How does a binder grip helices whose surface is largely charged and polar? Acidic side chains outnumber basic ones at this site, with alanines and threonines scattered between them, and any charge that a binder covers must give up water and find a suitable partner. The target is a coiled coil domain-containing protein from Nitrosomonas sp., and the binder is an antibody Fv. No design here was made or tested, so all structures and binding effects are computed predictions.

Target sequence: MLPEDKKAYLQKITDQLTEWEAKIDTLKAKGEHLAEEAKQEFEEQMAEMNEKRAELSAYLDELTDKADDLWEDVKEEAEEKWDQISATVDHFISKFK

Starting binder: VH: EVQLQQSGAELVRPGALVKLSCKASGFDLTKYTIHWVKQRPEQGLELIGWIYQAEDVAIYDPKFQDKASITADTSSNTAYLQLSSLTSEDTAVYYCARKYHAALDYWGQGTTLTVSS VL: DIKMTQSPSSMSASLGESVTITCKASRDIYNELSWYQQKPWKSPKTLIYYASRLADGVPSRFSGSGSGQDYSLTISSLESDDTATYYCLQTYSGTGTFGSGTKLELK

In silico complex, binder last:
Amino acid sequence: MLPEDKKAYLQKITDQLTEWEAKIDTLKAKGEHLAEEAKQEFEEQMAEMNEKRAELSAYLDELTDKADDLWEDVKEEAEEKWDQISATVDHFISKFK
Amino acid sequence: EVQLQQSGAELVRPGALVKLSCKASGFDLTKYTIHWVKQRPEQGLELIGWIYQAEDVAIYDPKFQDKASITADTSSNTAYLQLSSLTSEDTAVYYCARKYHAALDYWGQGTTLTVSS
Amino acid sequence: DIKMTQSPSSMSASLGESVTITCKASRDIYNELSWYQQKPWKSPKTLIYYASRLADGVPSRFSGSGSGQDYSLTISSLESDDTATYYCLQTYSGTGTFGSGTKLELK
């Protein structure tokens, strides 16, 4: 059903945002031990990742507010945006793990 | 439906040890960082530390490093705060909270701990 | 270790007025700042997250702004129900740091 498909997708995004936030918080705690020049690069990339997380969080709020009957119209665009941001955040996490 | 239910008030003697609980319902505790917050009478809010059980990570404010131990039990969906070597300085309300969107979005009702000689 | 300097520590204001509370971080916290309202004997309630985004169920007369190190909470059209203590929180680094709080009283 259309409402269940939207609900499952929004839950998937919510679960991923939650996991990323916790993993990024863990990396921040580890980053306190870095040398000064590595720390500066880490902080710059952290700021970019927080911006992308914030963008995705705002997009999730927008999708949640859209009427259910419009879901099929935006589903493909939503998945595309998710894939782009997801790849970037996963790369960041793997780079500093 | 998201709730954090904390254990009841505690009255203990100095030097004792206490373990406070925070049971999550409506979400999987292991997927979020769970924070513990201290508030002394007539004082502000103070972060003690947080746990991310999915990666077995607990992080503490240096002030509480030798005072507090934060754990979780995934089978009961419950986080714990253990406080040792209690003194009158530990008399406070203790909150647990879930972090989401860079904020503590859901809070427990608080547990009052009184350390009395 | 990030310090949060919150001001003022207390204030009085009249119904219908607008007030602003500020928090200054000791370093850039990249908008990972949130605002809380706490009434006596109650848990804090989330007002604002990500510096400027309104939490669910919070009236639009509450607003947050700022970036970098400087952040503000503005409460417009004050109502008697707004009597409370307000806290900011940075969650960018470490365990997080609360501001010292602002006690707001209505005249």

Numbering runs sequentially along each chain, without an antibody numbering scheme. Each mutant is built on and compared with the reference, the best design so far, which is initially the starting binder.

Would heavy-chain H101I with light-chain Y92F hurt how this binder sticks to the target?

Prediction: No, likely no real effect. In CDR-H3, isoleucine keeps the backbone hydrogen bond to target E21 but trades histidine's hydrogen bond to target S57 for packing against A54 and S57. In CDR-L3, the ring shifts its packing from target K28 and M46 to E43. These exchanges may roughly cancel.

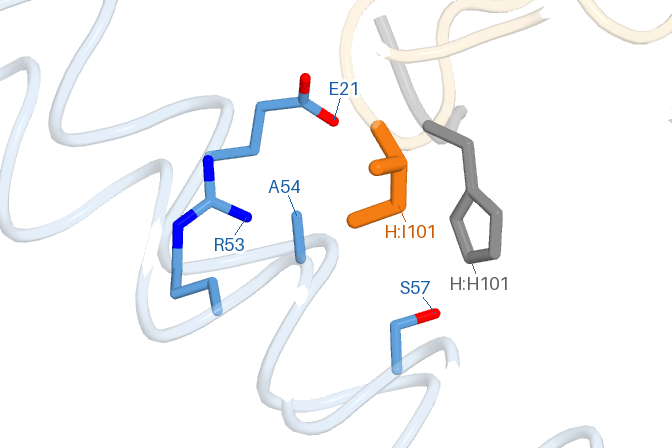
Heavy-chain H101I near target E21, R53, A54 and S57, with the old side chain gray, the new one orange and target residues blue. Dashes in these pictures mark polar contacts in a single prediction; a bond that most other predictions lack is treated as absent in the text.

Is the mutant with heavy-chain Y32H and W50S the better binder?

Prediction: No, it is comparable. Histidine in CDR-H1 rests against target T18, as tyrosine does. The small serine in CDR-H2 gives up tryptophan's contact with target D25, suggesting that this contact is dispensable, at least in this pairing.

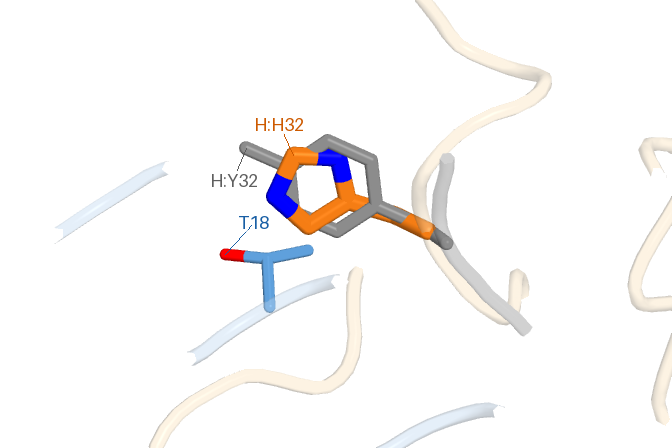
Heavy-chain Y32H beside target T18.

Would light-chain G94V be a gain or a loss for binding?

Prediction: Neither one. Glycine in CDR-L3 only grazes target E32, whereas valine lies against target K28, A29 and E32. Neighboring light-chain S93 loses its hydrogen bond to target E32, which may offset the added packing.

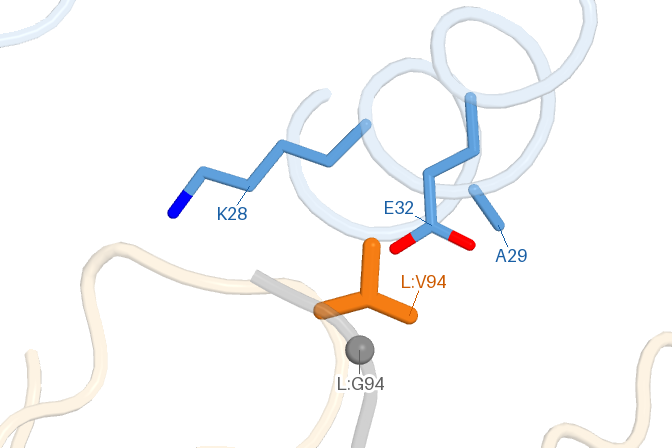
Light-chain G94V with target K28, A29 and E32.

Would heavy-chain Y52F make the binder better?

Prediction: Probably not; it looks worse. Both rings cover target A22 and K23 from CDR-H2, so the local contacts do not explain the drop. Hydrogen bonds to target N50, S57 and D61 disappear elsewhere, hinting that removing the hydroxyl alters how the binder sits.

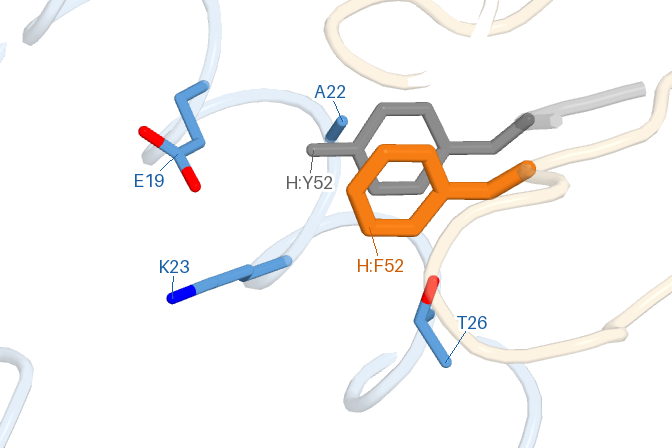
Heavy-chain Y52F among target E19, A22, K23 and T26.

Does binding survive heavy-chain Y32R and K99R intact?

Prediction: No, it weakens. R32 retains the contact with target T18. In CDR-H3, K99 touches target E21 and forms a salt bridge with D25; arginine bridges both acids but also approaches the positive target K28. Heavy-chain T33 and Y100 lose their packing too. Neither mutation can be blamed individually.

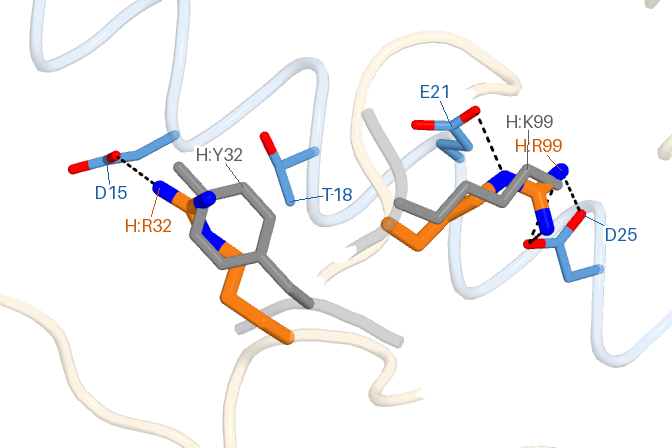
Heavy-chain K99R and Y32R with target D15, T18, E21 and D25.

Would light-chain Y92F on its own hurt binding?

Prediction: No, there is little effect. The backbone hydrogen bond to target K28 and the packing against it persist, while the ring exchanges target M46 for E43 and A47. The tyrosine hydroxyl therefore seems unnecessary.

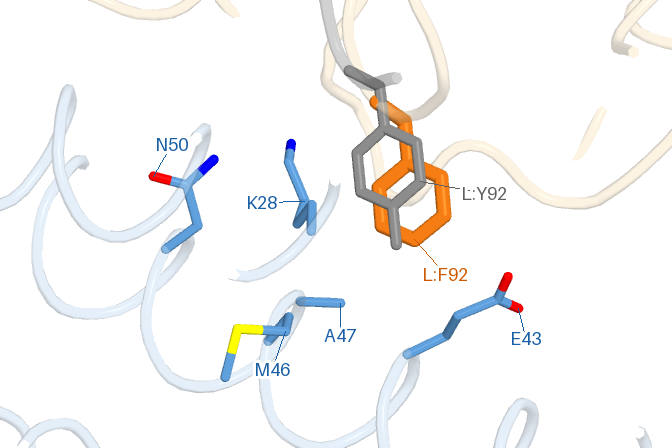
Light-chain Y92F near target K28, E43, M46, A47 and N50.

Is the mutant with heavy-chain Y52E and light-chain Y30N the better binder?

Prediction: No, it is far worse. In the reference, these tyrosines cover target A22 and K23, and target A47, respectively. The mutant cannot be placed reliably on the target, so its contacts are unknown. Replacing two broad rings with smaller polar groups, one an acid facing an acidic surface, plausibly removes too much support, though their separate shares are unclear.

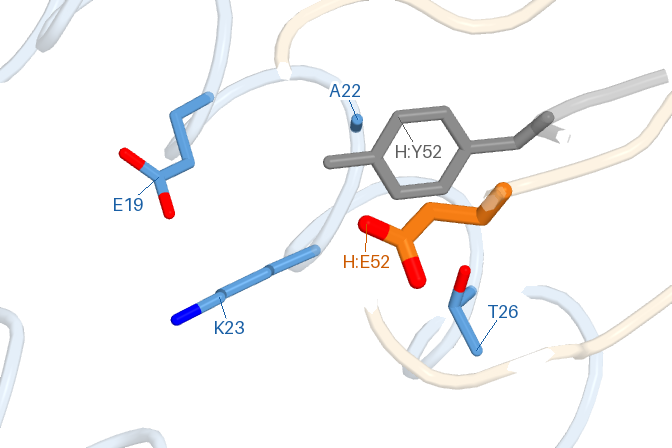
Heavy-chain Y52E with target E19, A22, K23 and T26.

Would heavy-chain K99A be a gain or a loss?

Prediction: A loss. Alanine makes no lasting contact with the target, forfeiting both the salt bridge to D25 and the packing against E21. This acidic patch appears to need the lysine's reach and positive charge.

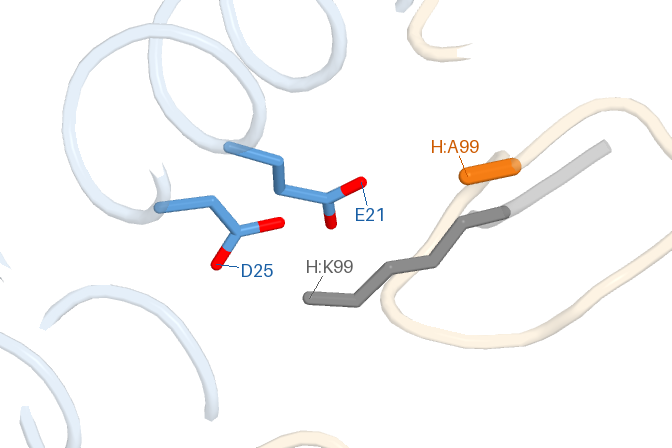
Heavy-chain K99A opposite target E21 and D25.

Would heavy-chain H101Y make the binder better?

Prediction: Probably not; it looks unchanged. Tyrosine preserves the hydrogen bonds to target E21 and S57, adds a backbone hydrogen bond to T18, and leans against L17 and S57. The light chain meanwhile loses hydrogen bonds to target E32, A54 and D61, perhaps cancelling the benefit.

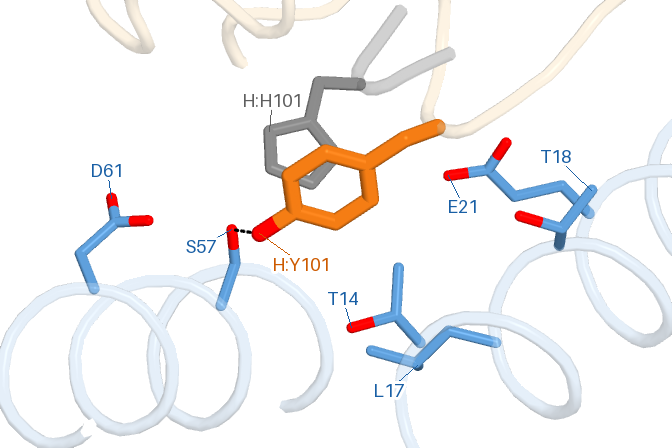
Heavy-chain H101Y among target L17, T18, E21 and S57.

Does binding survive heavy-chain H101Y with light-chain Y30M intact?

Prediction: Yes, essentially intact. Y101 again reaches target L17, T18 and S57, though without the hydrogen bond to E21. Methionine in CDR-L1 lets go of target A47, so that ring contact seems expendable here.

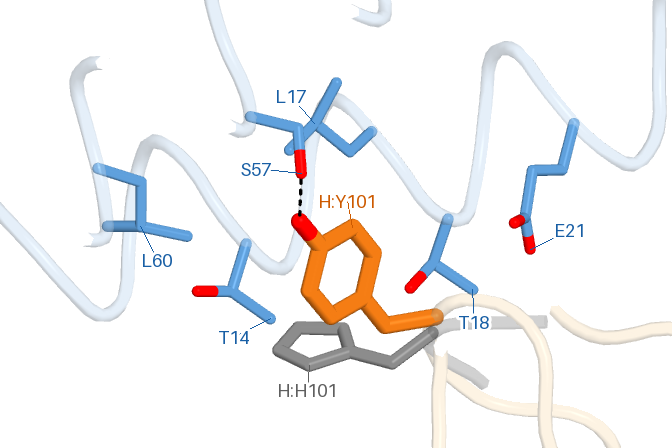
Heavy-chain H101Y near target L17, T18, E21 and S57, with the old binder overlaid on the new pose.

Would light-chain Y92F and G94V together hurt binding?

Prediction: No, they should help, actually. F92 keeps its backbone hydrogen bond to target K28 and rests against E43 and M46, while valine adds contact with target K28, A29 and E32. Neither mutation helps alone, so the two nonpolar side chains may seat CDR-L3 better jointly, although the contacts do not establish why. This mutant becomes the reference.

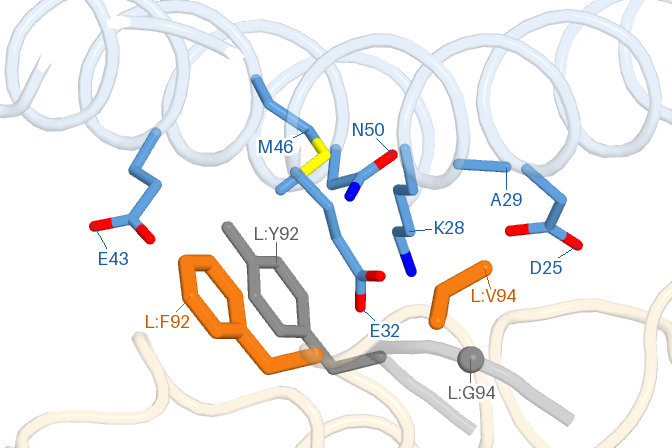
Light-chain Y92F and G94V with target K28, A29, E32, E43 and M46.

Is the heavy-chain A102F mutant the better binder?

Prediction: Yes, it is better. Alanine in CDR-H3 offers only a backbone hydrogen bond to target E21. Phenylalanine keeps that bond and extends to target N50, R53 and A54. Even polar side chains have carbon-rich stems, and the ring probably gains by covering these along with the alanine. The mutation joins the two light-chain changes in the new reference.

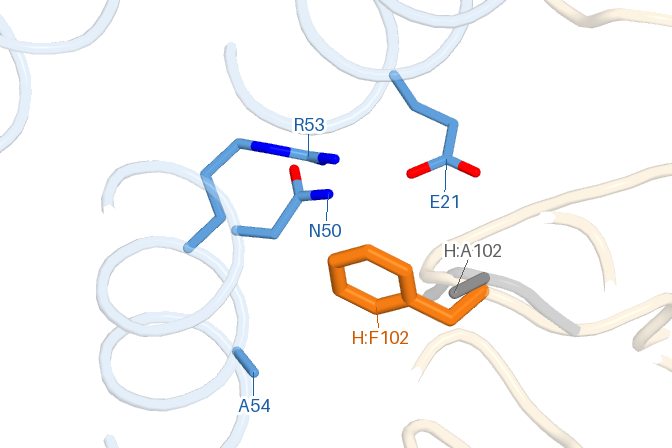
Heavy-chain A102F with target E21, N50, R53 and A54.

Would heavy-chain F102E be a gain or a loss?

Prediction: A loss. Glutamate forms a salt bridge with target R53, but sacrifices the ring's packing and sits close to the acidic target E21 and D25. Heavy-chain K99 also loses a salt bridge to E21. One new charge pair apparently cannot repay these costs.

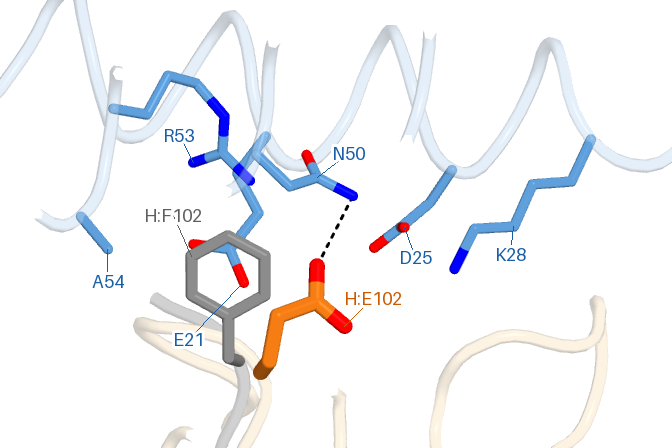
Heavy-chain F102E near target E21, D25, N50, R53 and A54.

Would heavy-chain E55N make the binder better?

Prediction: Probably not; it looks about the same. Glutamate in CDR-H2 merely brushes target K23 and T26, and asparagine brushes only T26. Charge seems to matter little at this peripheral position.

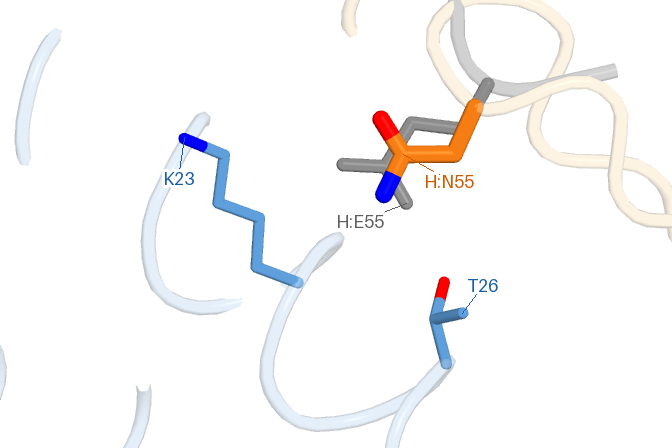
Heavy-chain E55N beside target K23 and T26.

Does binding survive heavy-chain F102N intact?

Prediction: No, it weakens. Asparagine holds the backbone hydrogen bond to target E21 but loses the packing against N50, R53 and A54. Since it is uncharged, repulsion is not needed to explain a drop here. Alanine, glutamate and asparagine all lack the ring's packing, and all trail phenylalanine.

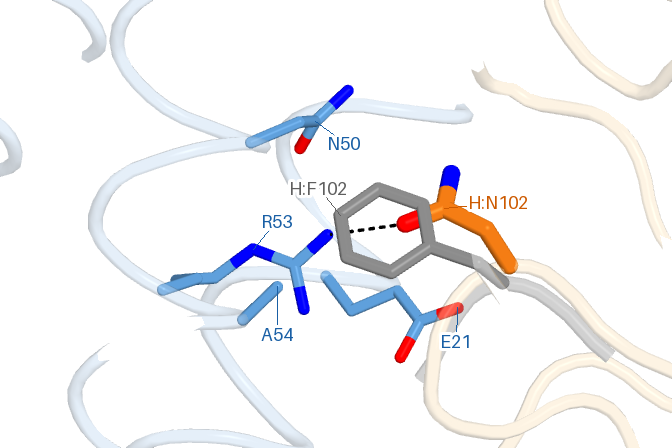
Heavy-chain F102N with target E21, N50, R53 and A54.

The best design overall carries heavy-chain A102F with light-chain Y92F and G94V. It is predicted to bind far better than the starting binder, with a confidently modelled interface.

Final binder: VH: EVQLQQSGAELVRPGALVKLSCKASGFDLTKYTIHWVKQRPEQGLELIGWIYQAEDVAIYDPKFQDKASITADTSSNTAYLQLSSLTSEDTAVYYCARKYHFALDYWGQGTTLTVSS VL: DIKMTQSPSSMSASLGESVTITCKASRDIYNELSWYQQKPWKSPKTLIYYASRLADGVPSRFSGSGSGQDYSLTISSLESDDTATYYCLQTFSVTGTFGSGTKLELK

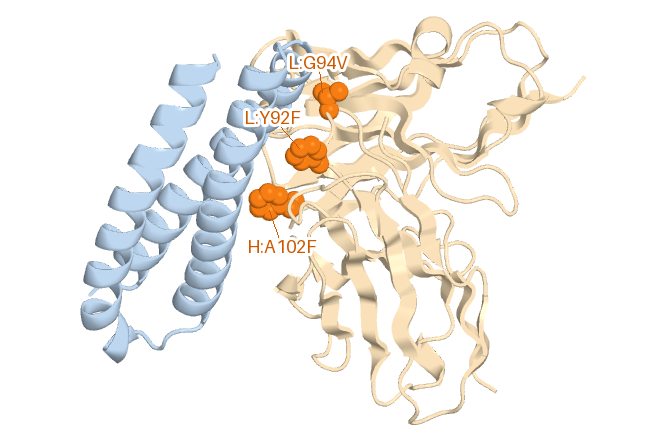
The final complex, with the target pale blue, the binder pale orange and side chains that differ from the start as orange spheres.

For this target, the predictions favor nonpolar packing around a well-placed positive charge. On the heavy chain, that means lysine at 99 facing target E21 and D25, an aromatic ring at 102 covering target N50, R53 and A54, and tyrosine at 52 over target A22. On the light chain, it means phenylalanine at 92 against target E43 and M46 together with valine at 94 against target K28, A29 and E32. Heavy-chain 55 and 101 appear tolerant of the replacements tried.

The predictions argue against shortening heavy-chain K99 to alanine, removing the hydroxyl of heavy-chain Y52, or putting a small, polar or acidic residue at heavy-chain 102. They also disfavor pairing heavy-chain Y32R with K99R and, most strongly, heavy-chain Y52E with light-chain Y30N.